# Side-chain changes in a minibinder against a Treponema VapC toxin

The binder covers a mostly helical surface of a type II toxin-antitoxin system VapC family toxin from Treponema sp., where aliphatic and aromatic side chains lie alongside lysines, an aspartate and other polar groups. The 66-residue minibinder meets this surface mainly through its first helix.

Target sequence: MQSIYLLDTNIVSEITKLKPEQKVLNRIYKARNISCISSVGFDEMLYGVKKLPSCKKKDDLFSFCVDFIQSNFEIVPFDLHASWIHSDIRQRLESKGKKAPLADSMIAATAIANNLVLVTRNTKDFDEIKEVSTLMVENWFE

Starting binder sequence: MKSKKSDKNFKARLELAVQIFAVIFGGDEEDYEELKELFKKLTGEEIEDPRSKTYKEYMEIYERAQ

Modelled complex:
């Protein structure tokens, strides 16, 4: 089955919240078989955990990343196709005097390269990328 | 198509992860009781102190019970 959704880390990390938004959890459950995660997003999530001071919470979050995420979701690489799309996005943004965080534009390029809808809480972070690309974005908190 | 059996296992894993992290991040007595009830339902095991186990320990016990 082909995936439809590329889940940003702020969607997946809802699982680890003290009081998670139930409608987001329901969407994760229902779309499980058609959702994947970017390797760039996974990298950002791992880095965020690895930065934490040594503690039980850090170890538990690390186990979540390795065991839960990798076991239940395909991790989609940033590949050659995404590279062609990403370089176009960067050039088009620069030509408008704009710049996006590198991770965001790489995630967007991965979504476009694989015909995926990016799912994120922070849709405004992608507005400028959408202006210069075919990126489709949803927010499951709304 | 394997999605039905796979979905049942994913639902249980998702519910368990949510309840474990509610306890890890300082949940209340309702959160502790919810985790204890869910874990007993899924594995048959009683938990005396939900804070005494790591996420990895919970999931290993769950996976063995399958």
């Amino acid at each position: 089955m082909q995936s439809i959704y590329l889940l940003d880390t702020n969607i997946v990390s809802e699982i680890t919240k003290l009081k998670p938004e139930q409608k987001v959890l329901n969407r994760i459950y229902k779309a499980r078989n058609i959702s994947c995660i970017s390797s760039v997003g996974f990298d950002e999530m791992l880095y965020g955990v690895k930065k934490l001071p040594s503690c039980k919470k850090k170890d538990d979050l690390f186990s979540f990343c390795v065991d839960f995420i990798q076991s239940n979701f395909e991790i989609v690489p940033f590949d050659l196709h995404a590279s062609w799309i990403h370089s176009d996005i960067r050039q088009r943004l620069e030509s408008k005097g704009k710049k996006a965080p590198l991770a965001d534009s790489m995630i967007a390029a991965t979504a476009i390269a694989n015909n995926l809808v990016l799912v994120t809480r922070n849709t405004k972070d992608f507005d400028e990328i959408k202006e210069v690309s075919t990126l489709m974005v949803e927010n499951w908190f709304e | 198509m394997k999605s039905k059996k796979s979905d049942k296992n994913f639902k249980a894993r998702l519910e368990l992860a949510v309840q474990i992290f509610a306890v890890i991040f300082g949940g209340d007595e309702e959160d502790y009781e919810e985790l204890k009830e869910l874990f007993k339902k899924l594995t048959g095991e009683e938990i005396e102190d939900p804070r005494s186990k790591t996420y990895k320990e919970y999931m290993e016990i769950y996976e063995r019970a399958q």

Nothing here is measured in a laboratory: structures and outcomes alike are computed. Each variant makes one change to the incumbent, the best design so far, and is compared with it.

## 1. Val18Ile

Binder Val18, in helix 1, rests against target Ile15 and Leu25. When Val18Ile is tried, predicted binding drops sharply. Isoleucine keeps both partners, but the binder shifts and its Phe10 loses contact with target Ile28. The extra carbon may not fit without displacing the helix.

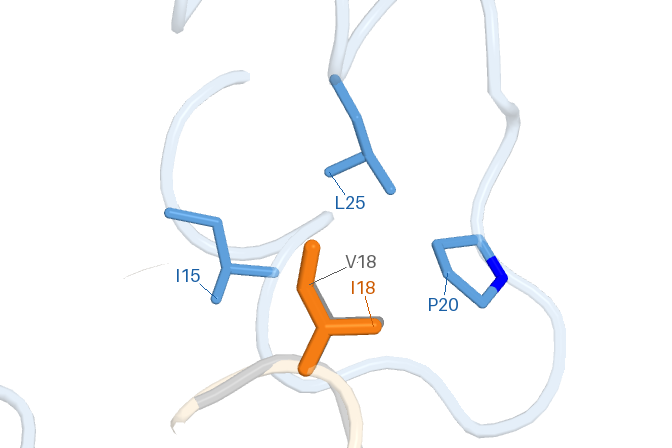
Val18Ile beside target Ile15, Pro20 and Leu25, with the old side chain gray, the new one orange and target residues blue. Throughout, dashed lines are the polar contacts of just the one model drawn; the discussion ignores those that don't recur across predictions.

## 2. Phe25Val

Binder Phe25, at the end of helix 1, contacts target Thr16, Lys57 and Leu61. With Phe25Val, the binder is predicted to grip far worse. It can no longer be placed reliably, perhaps because valine is too short to cover the surface that the ring does.

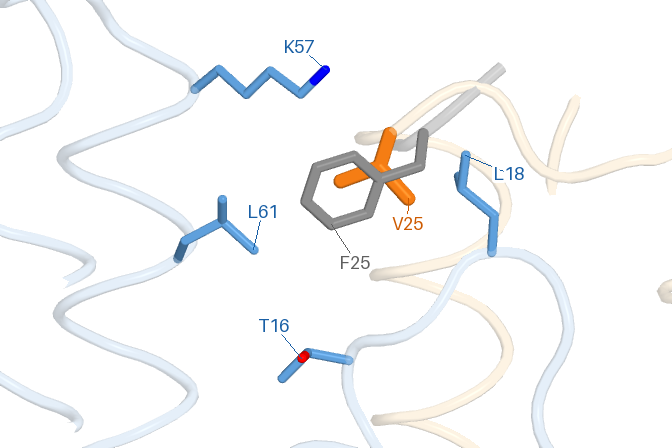
Phe25Val beside target Thr16, Leu18, Lys57 and Leu61.

## 3. Phe21Gln

Binder Phe21, in helix 1, sits among target Thr16, Asp60, Leu61 and Phe64. On evaluation, Phe21Gln greatly hurts modelled binding. No dependable bound arrangement emerges. A polar amide is probably a poor substitute for a ring lying against leucine and phenylalanine.

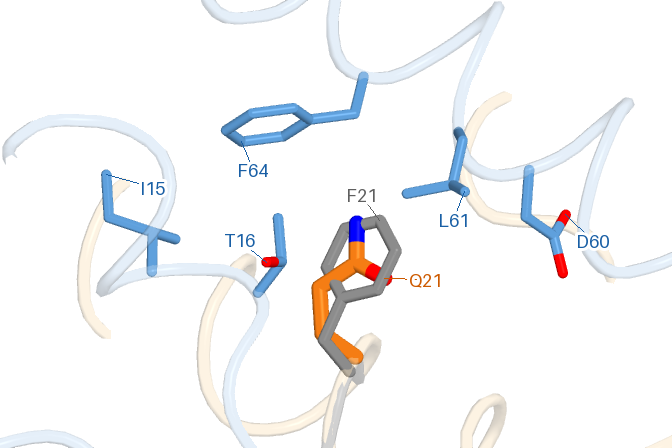
Phe21Gln among target Ile15, Thr16, Asp60, Leu61 and Phe64.

## 4. Tyr55Trp

Binder Tyr55, in helix 3, lies against target Asp60, Ser63 and Phe64, with a backbone hydrogen bond to that aspartate. Here Tyr55Trp lowers predicted binding. Tryptophan keeps these contacts and reaches target Phe68, while binder Val18 gains target Pro20. Binder Leu14 loses target Phe68, however, suggesting that the larger ring disturbs existing packing.

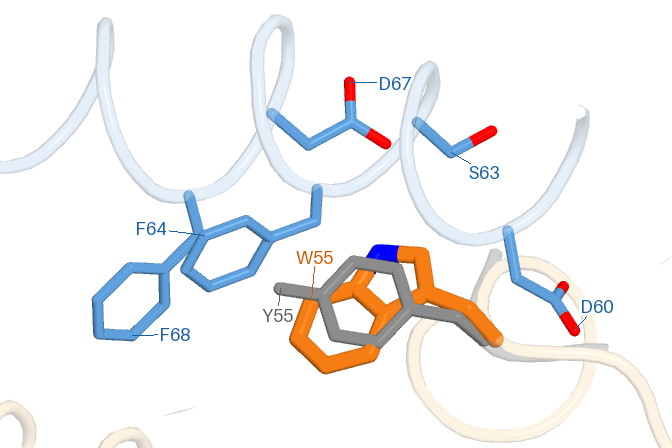
Tyr55Trp beside target Asp60, Ser63, Phe64, Asp67 and Phe68.

## 5. Ala17Leu

Binder Ala17, in helix 1, touches target Phe68. On trying Ala17Leu, computed binding falls steeply. The binder's position becomes uncertain; a space that suits a methyl group probably cannot take leucine.

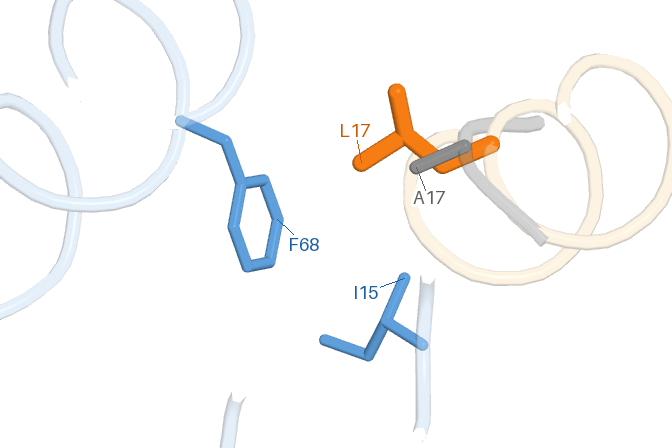
Ala17Leu beside target Ile15 and Phe68.

## 6. Val18Leu

The incumbent still has Val18 against target Ile15 and Leu25. With Val18Leu, the expected grip is much weaker. Leucine retains both contacts, but binder Phe10 loses target Ile28 and binder Leu14 loses target Tyr29. As with isoleucine, added bulk appears to loosen packing elsewhere along the helix.

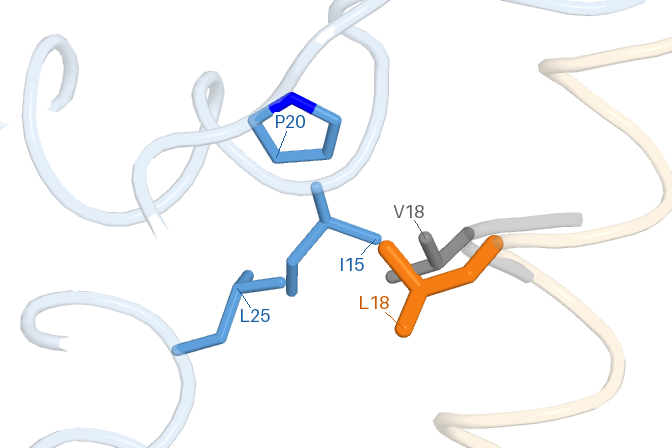
Val18Leu beside target Ile15, Pro20 and Leu25.

## 7. Ile24Thr

Binder Ile24, late in helix 1, leans on target Lys57 and Asp60. When evaluated, Ile24Thr helps predicted binding, and the variant becomes the incumbent. Threonine keeps both contacts and adds hydrogen bonds to target Lys56 and Asp60. Its hydroxyl probably suits this charged patch better than a hydrocarbon does. The gain comes even though binder Phe10, Leu14 and Ala17 lose target Ile28, Tyr29 and Phe68, respectively.

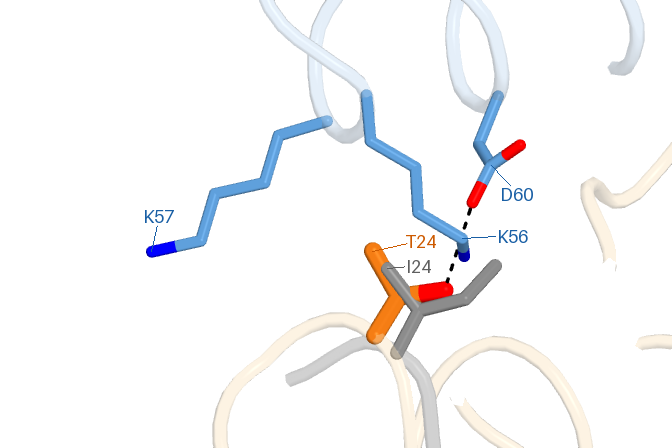
Ile24Thr beside target Lys56, Lys57 and Asp60.

## 8. Phe25Leu

In the new incumbent, binder Phe25 rests on target Lys57 and Leu61. Here Phe25Leu greatly lowers modelled binding. No reliable complex is predicted. Since leucine is also nonpolar, hydrophobicity alone seems insufficient at this position.

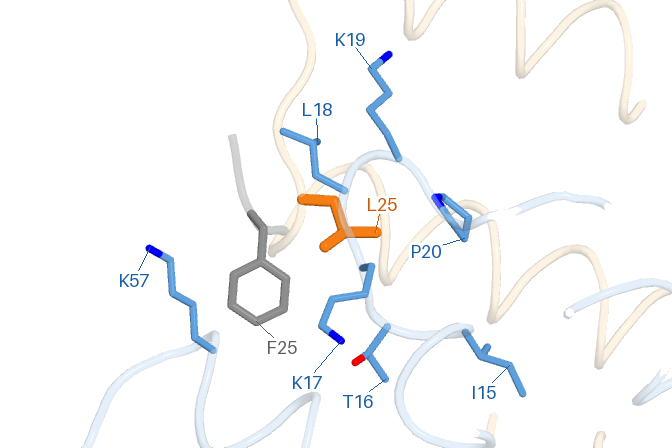
Phe25Leu laid onto the earlier design's pose, near target Ile15 through Pro20 and Lys57.

## 9. Phe25Trp

Phe25Trp enlarges the binder ring that meets target Lys57 and Leu61. When it is tried, predicted binding drops steeply. The binder finds no clear placement. Tryptophan preserves aromatic character, so its size or shape is the likelier problem.

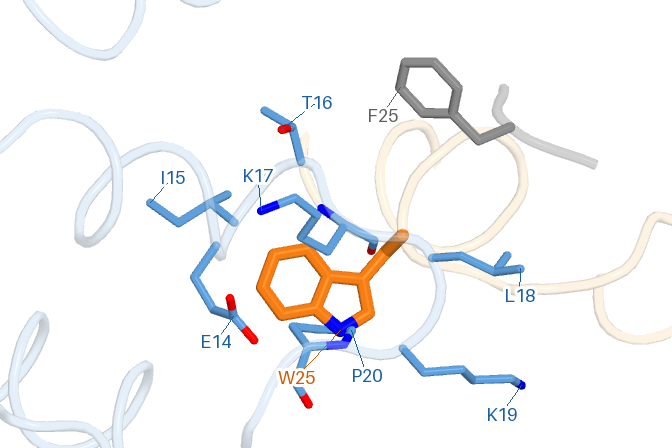
Phe25Trp laid onto the earlier design's pose, near target Glu14 through Pro20.

## 10. Met1Trp

Binder Met1, in the N-terminal loop, has no consistent contact with the target. With Met1Trp, the binder is expected to grip far worse. The bound arrangement becomes uncertain, a result the contacts do not explain.

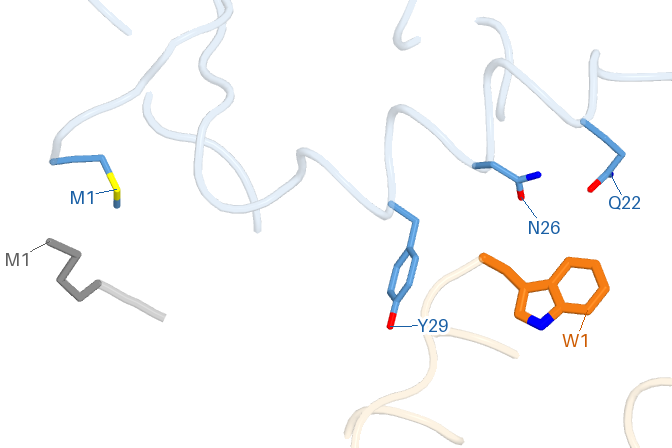
Binder Met1Trp laid onto the earlier design's pose, with target Met1, Gln22, Asn26 and Tyr29.

## 11. Phe25Ile

Phe25Ile puts a branched aliphatic group in place of the binder ring against target Lys57 and Leu61. On evaluation, it badly hurts computed binding. There is again no trustworthy placement. Together with valine, leucine and tryptophan, this suggests a need for both the flatness and the size of phenylalanine.

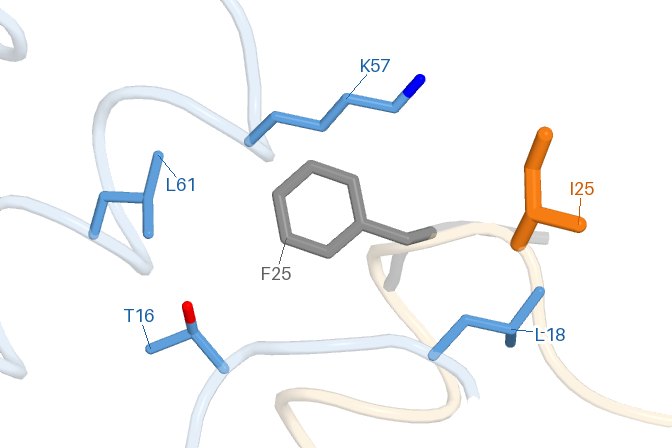
Phe25Ile laid onto the earlier design's pose, near target Thr16, Leu18, Lys57 and Leu61.

## 12. Lys4Arg

Binder Lys4, in the N-terminal loop, makes no lasting target contact. Here Lys4Arg raises predicted binding, and it joins Ile24Thr in the incumbent. Arginine just grazes target Phe73 and Glu74, and binder Ala17 regains target Phe68. The broad guanidinium group may interact favorably with the glutamate, though such light contact makes this explanation tentative.

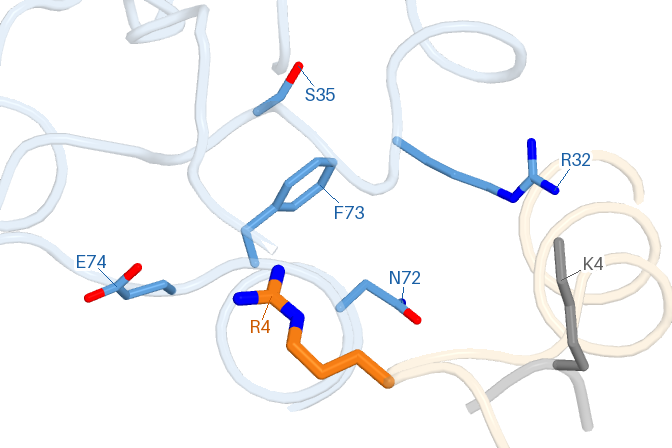
Lys4Arg, with the old binder laid onto the new pose, near target Arg32, Ser35, Asn72, Phe73 and Glu74.

## 13. Lys2Phe

Binder Lys2, in the same loop, has no regular partner on the target. On trying Lys2Phe, modelled binding holds about steady, and the incumbent stays. Phenylalanine finds no partner either, which probably explains the lack of effect.

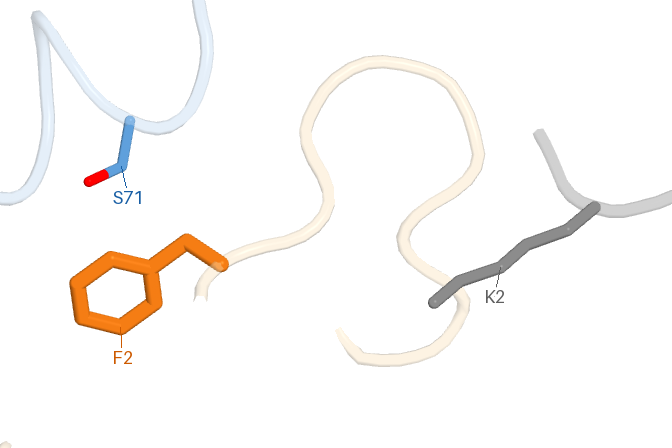
Lys2Phe, with the old binder laid onto the new pose and target Ser71 shown.

## 14. Ala17Ser

The incumbent's Ala17 lies against target Phe68. With Ala17Ser, the predicted grip is far weaker. The binder cannot be positioned with confidence. Serine is small, but its hydroxyl may be unwelcome beside the ring, and it favors helices less than alanine does. Given the leucine result, the site seems to need a residue both small and nonpolar.

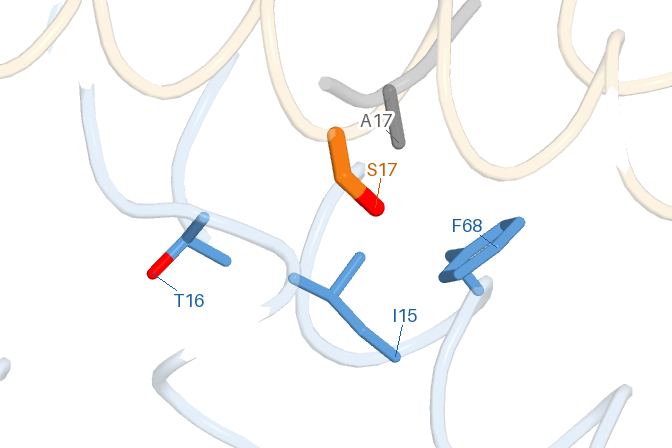
Ala17Ser beside target Ile15, Thr16 and Phe68.

## 15. Arg4Tyr

Binder Arg4 lightly brushes target Phe73 and Glu74. When evaluated, Arg4Tyr severely hurts predicted binding. No well-defined complex results. Both lysine and arginine fare better than tyrosine, so a flexible, positively charged side chain may matter near the target's glutamate.

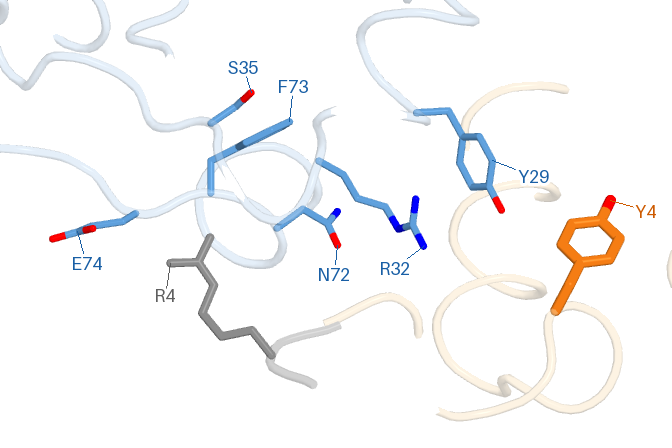
Arg4Tyr laid onto the earlier design's pose, near target residues including Arg32, Asn72, Phe73 and Glu74.

## 16. Tyr55Trp with Arg4 and Thr24

Binder Tyr55 still contacts target Asp60, Ser63 and Phe64 and makes its backbone hydrogen bond. Here Tyr55Trp lowers computed binding, as it did before. Tryptophan keeps those interactions and again adds target Phe68, but this time binder Ala17 loses that ring. In both backgrounds, the new contact seems to come at the expense of helix 1.

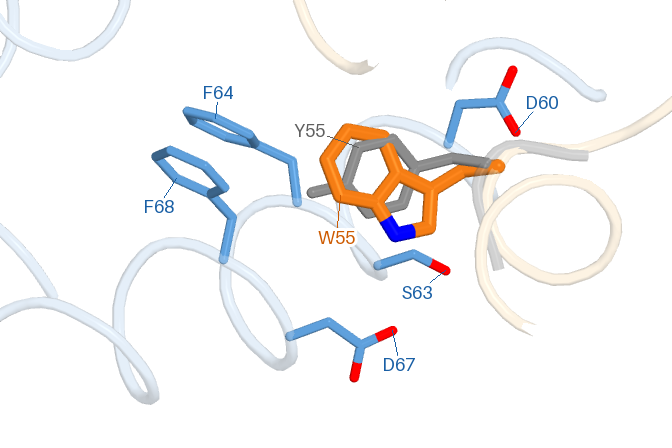
Tyr55Trp near target Asp60, Ser63, Phe64, Asp67 and Phe68.

## 17. Lys11Ile

Binder Lys11, in helix 1, lies against target Tyr29. When Lys11Ile is tried, expected binding falls sharply. The binder's placement is unresolved. Lysine's long, flexible chain may lie along the ring in a way that shorter, branched isoleucine cannot, and the lost charge could also matter.

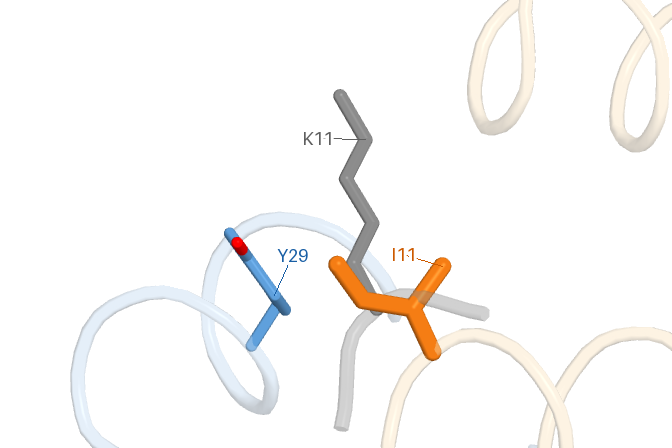
Lys11Ile beside target Tyr29.

## 18. Gly26Lys

Binder Gly26, in the loop after helix 1, makes glancing contact with target Leu18. With Gly26Lys, the modelled grip is much worse. No convincing bound structure appears. Glycine may allow a turn that lysine strains, or there may be no room for a side chain.

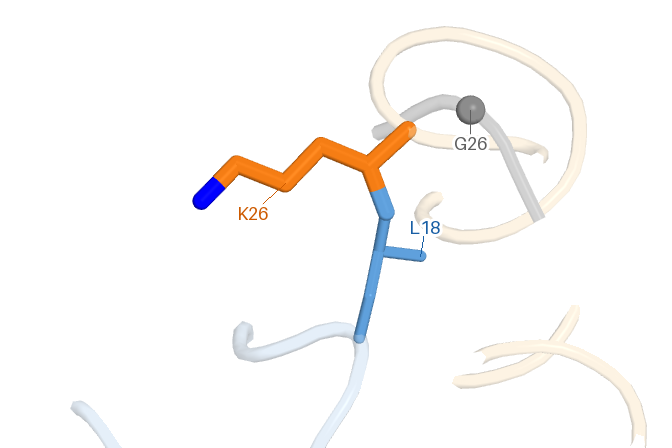
Gly26Lys beside target Leu18.

## 19. Thr54Tyr

Binder Thr54, in the loop before helix 3, only skims target Lys56 and Asp60. On evaluation, Thr54Tyr greatly hurts predicted binding. The complex cannot be modelled reliably. A bulky ring might disrupt the flanking backbone hydrogen bonds, from binder Lys53 to target Lys56 and from binder Tyr55 to target Asp60.

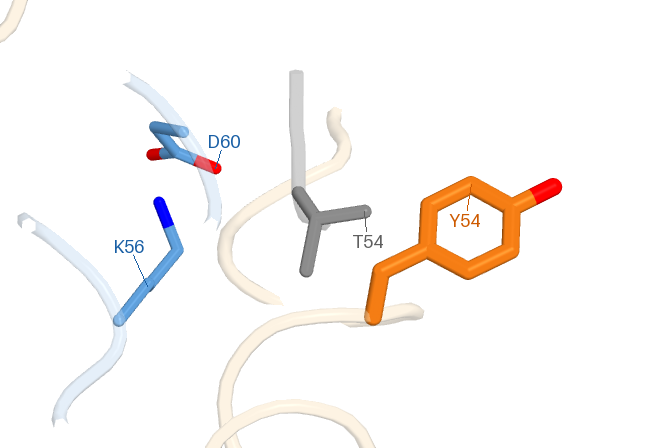
Thr54Tyr laid onto the earlier design's pose, near target Lys56 and Asp60.

## The resulting design and what the target favors

The best design overall carries Lys4Arg and Ile24Thr. It is predicted to bind better than the starting design, and its interface is modelled with confidence.

Final binder sequence: MKSRKSDKNFKARLELAVQIFAVTFGGDEEDYEELKELFKKLTGEEIEDPRSKTYKEYMEIYERAQ

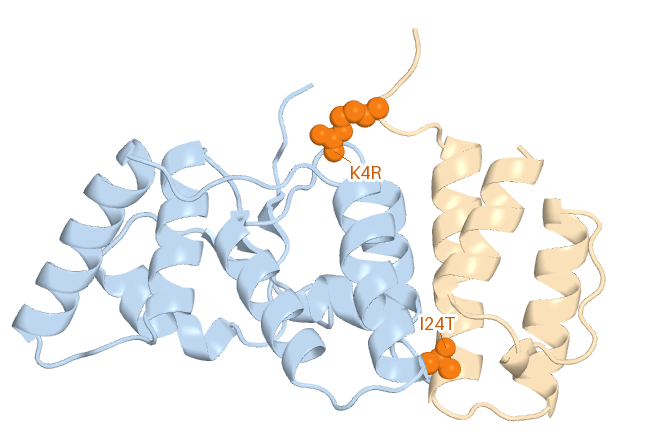
The whole final complex, with the target pale blue, the binder pale orange and the side chains from Lys4Arg and Ile24Thr as orange spheres.

The predictions favor a closely fitted nonpolar face on binder helix 1. They prefer phenylalanine at position 21, against target Leu61 and Phe64, and at position 25, against target Lys57 and Leu61. Small nonpolar residues do best nearby: binder Ala17 against target Phe68, and binder Val18 against target Ile15 and Leu25. Binder Phe10 and Leu14 extend this face over target Tyr29 and Phe68, and binder Asp7 forms a salt bridge with target Arg32, although none of the three is tested by a variant.

Around that face, the predictions favor polar or charged side chains: binder Thr24 hydrogen bonding to target Asp60, binder Lys11 along target Tyr29, and binder Arg4 near target Glu74. Binder Lys53 and Tyr55 supply a second contact region through backbone hydrogen bonds, with tyrosine preferred to tryptophan at position 55.

The predictions argue against extra bulk at binder positions 17, 18, 26, 54 and 55, polar replacements at 17 and 21, and aliphatic or larger aromatic replacements at 25. Loop residues with little target contact are not necessarily free to change: an aromatic side chain is tolerated at binder position 2, but those tried at 1, 4 and 54 carry a large predicted cost.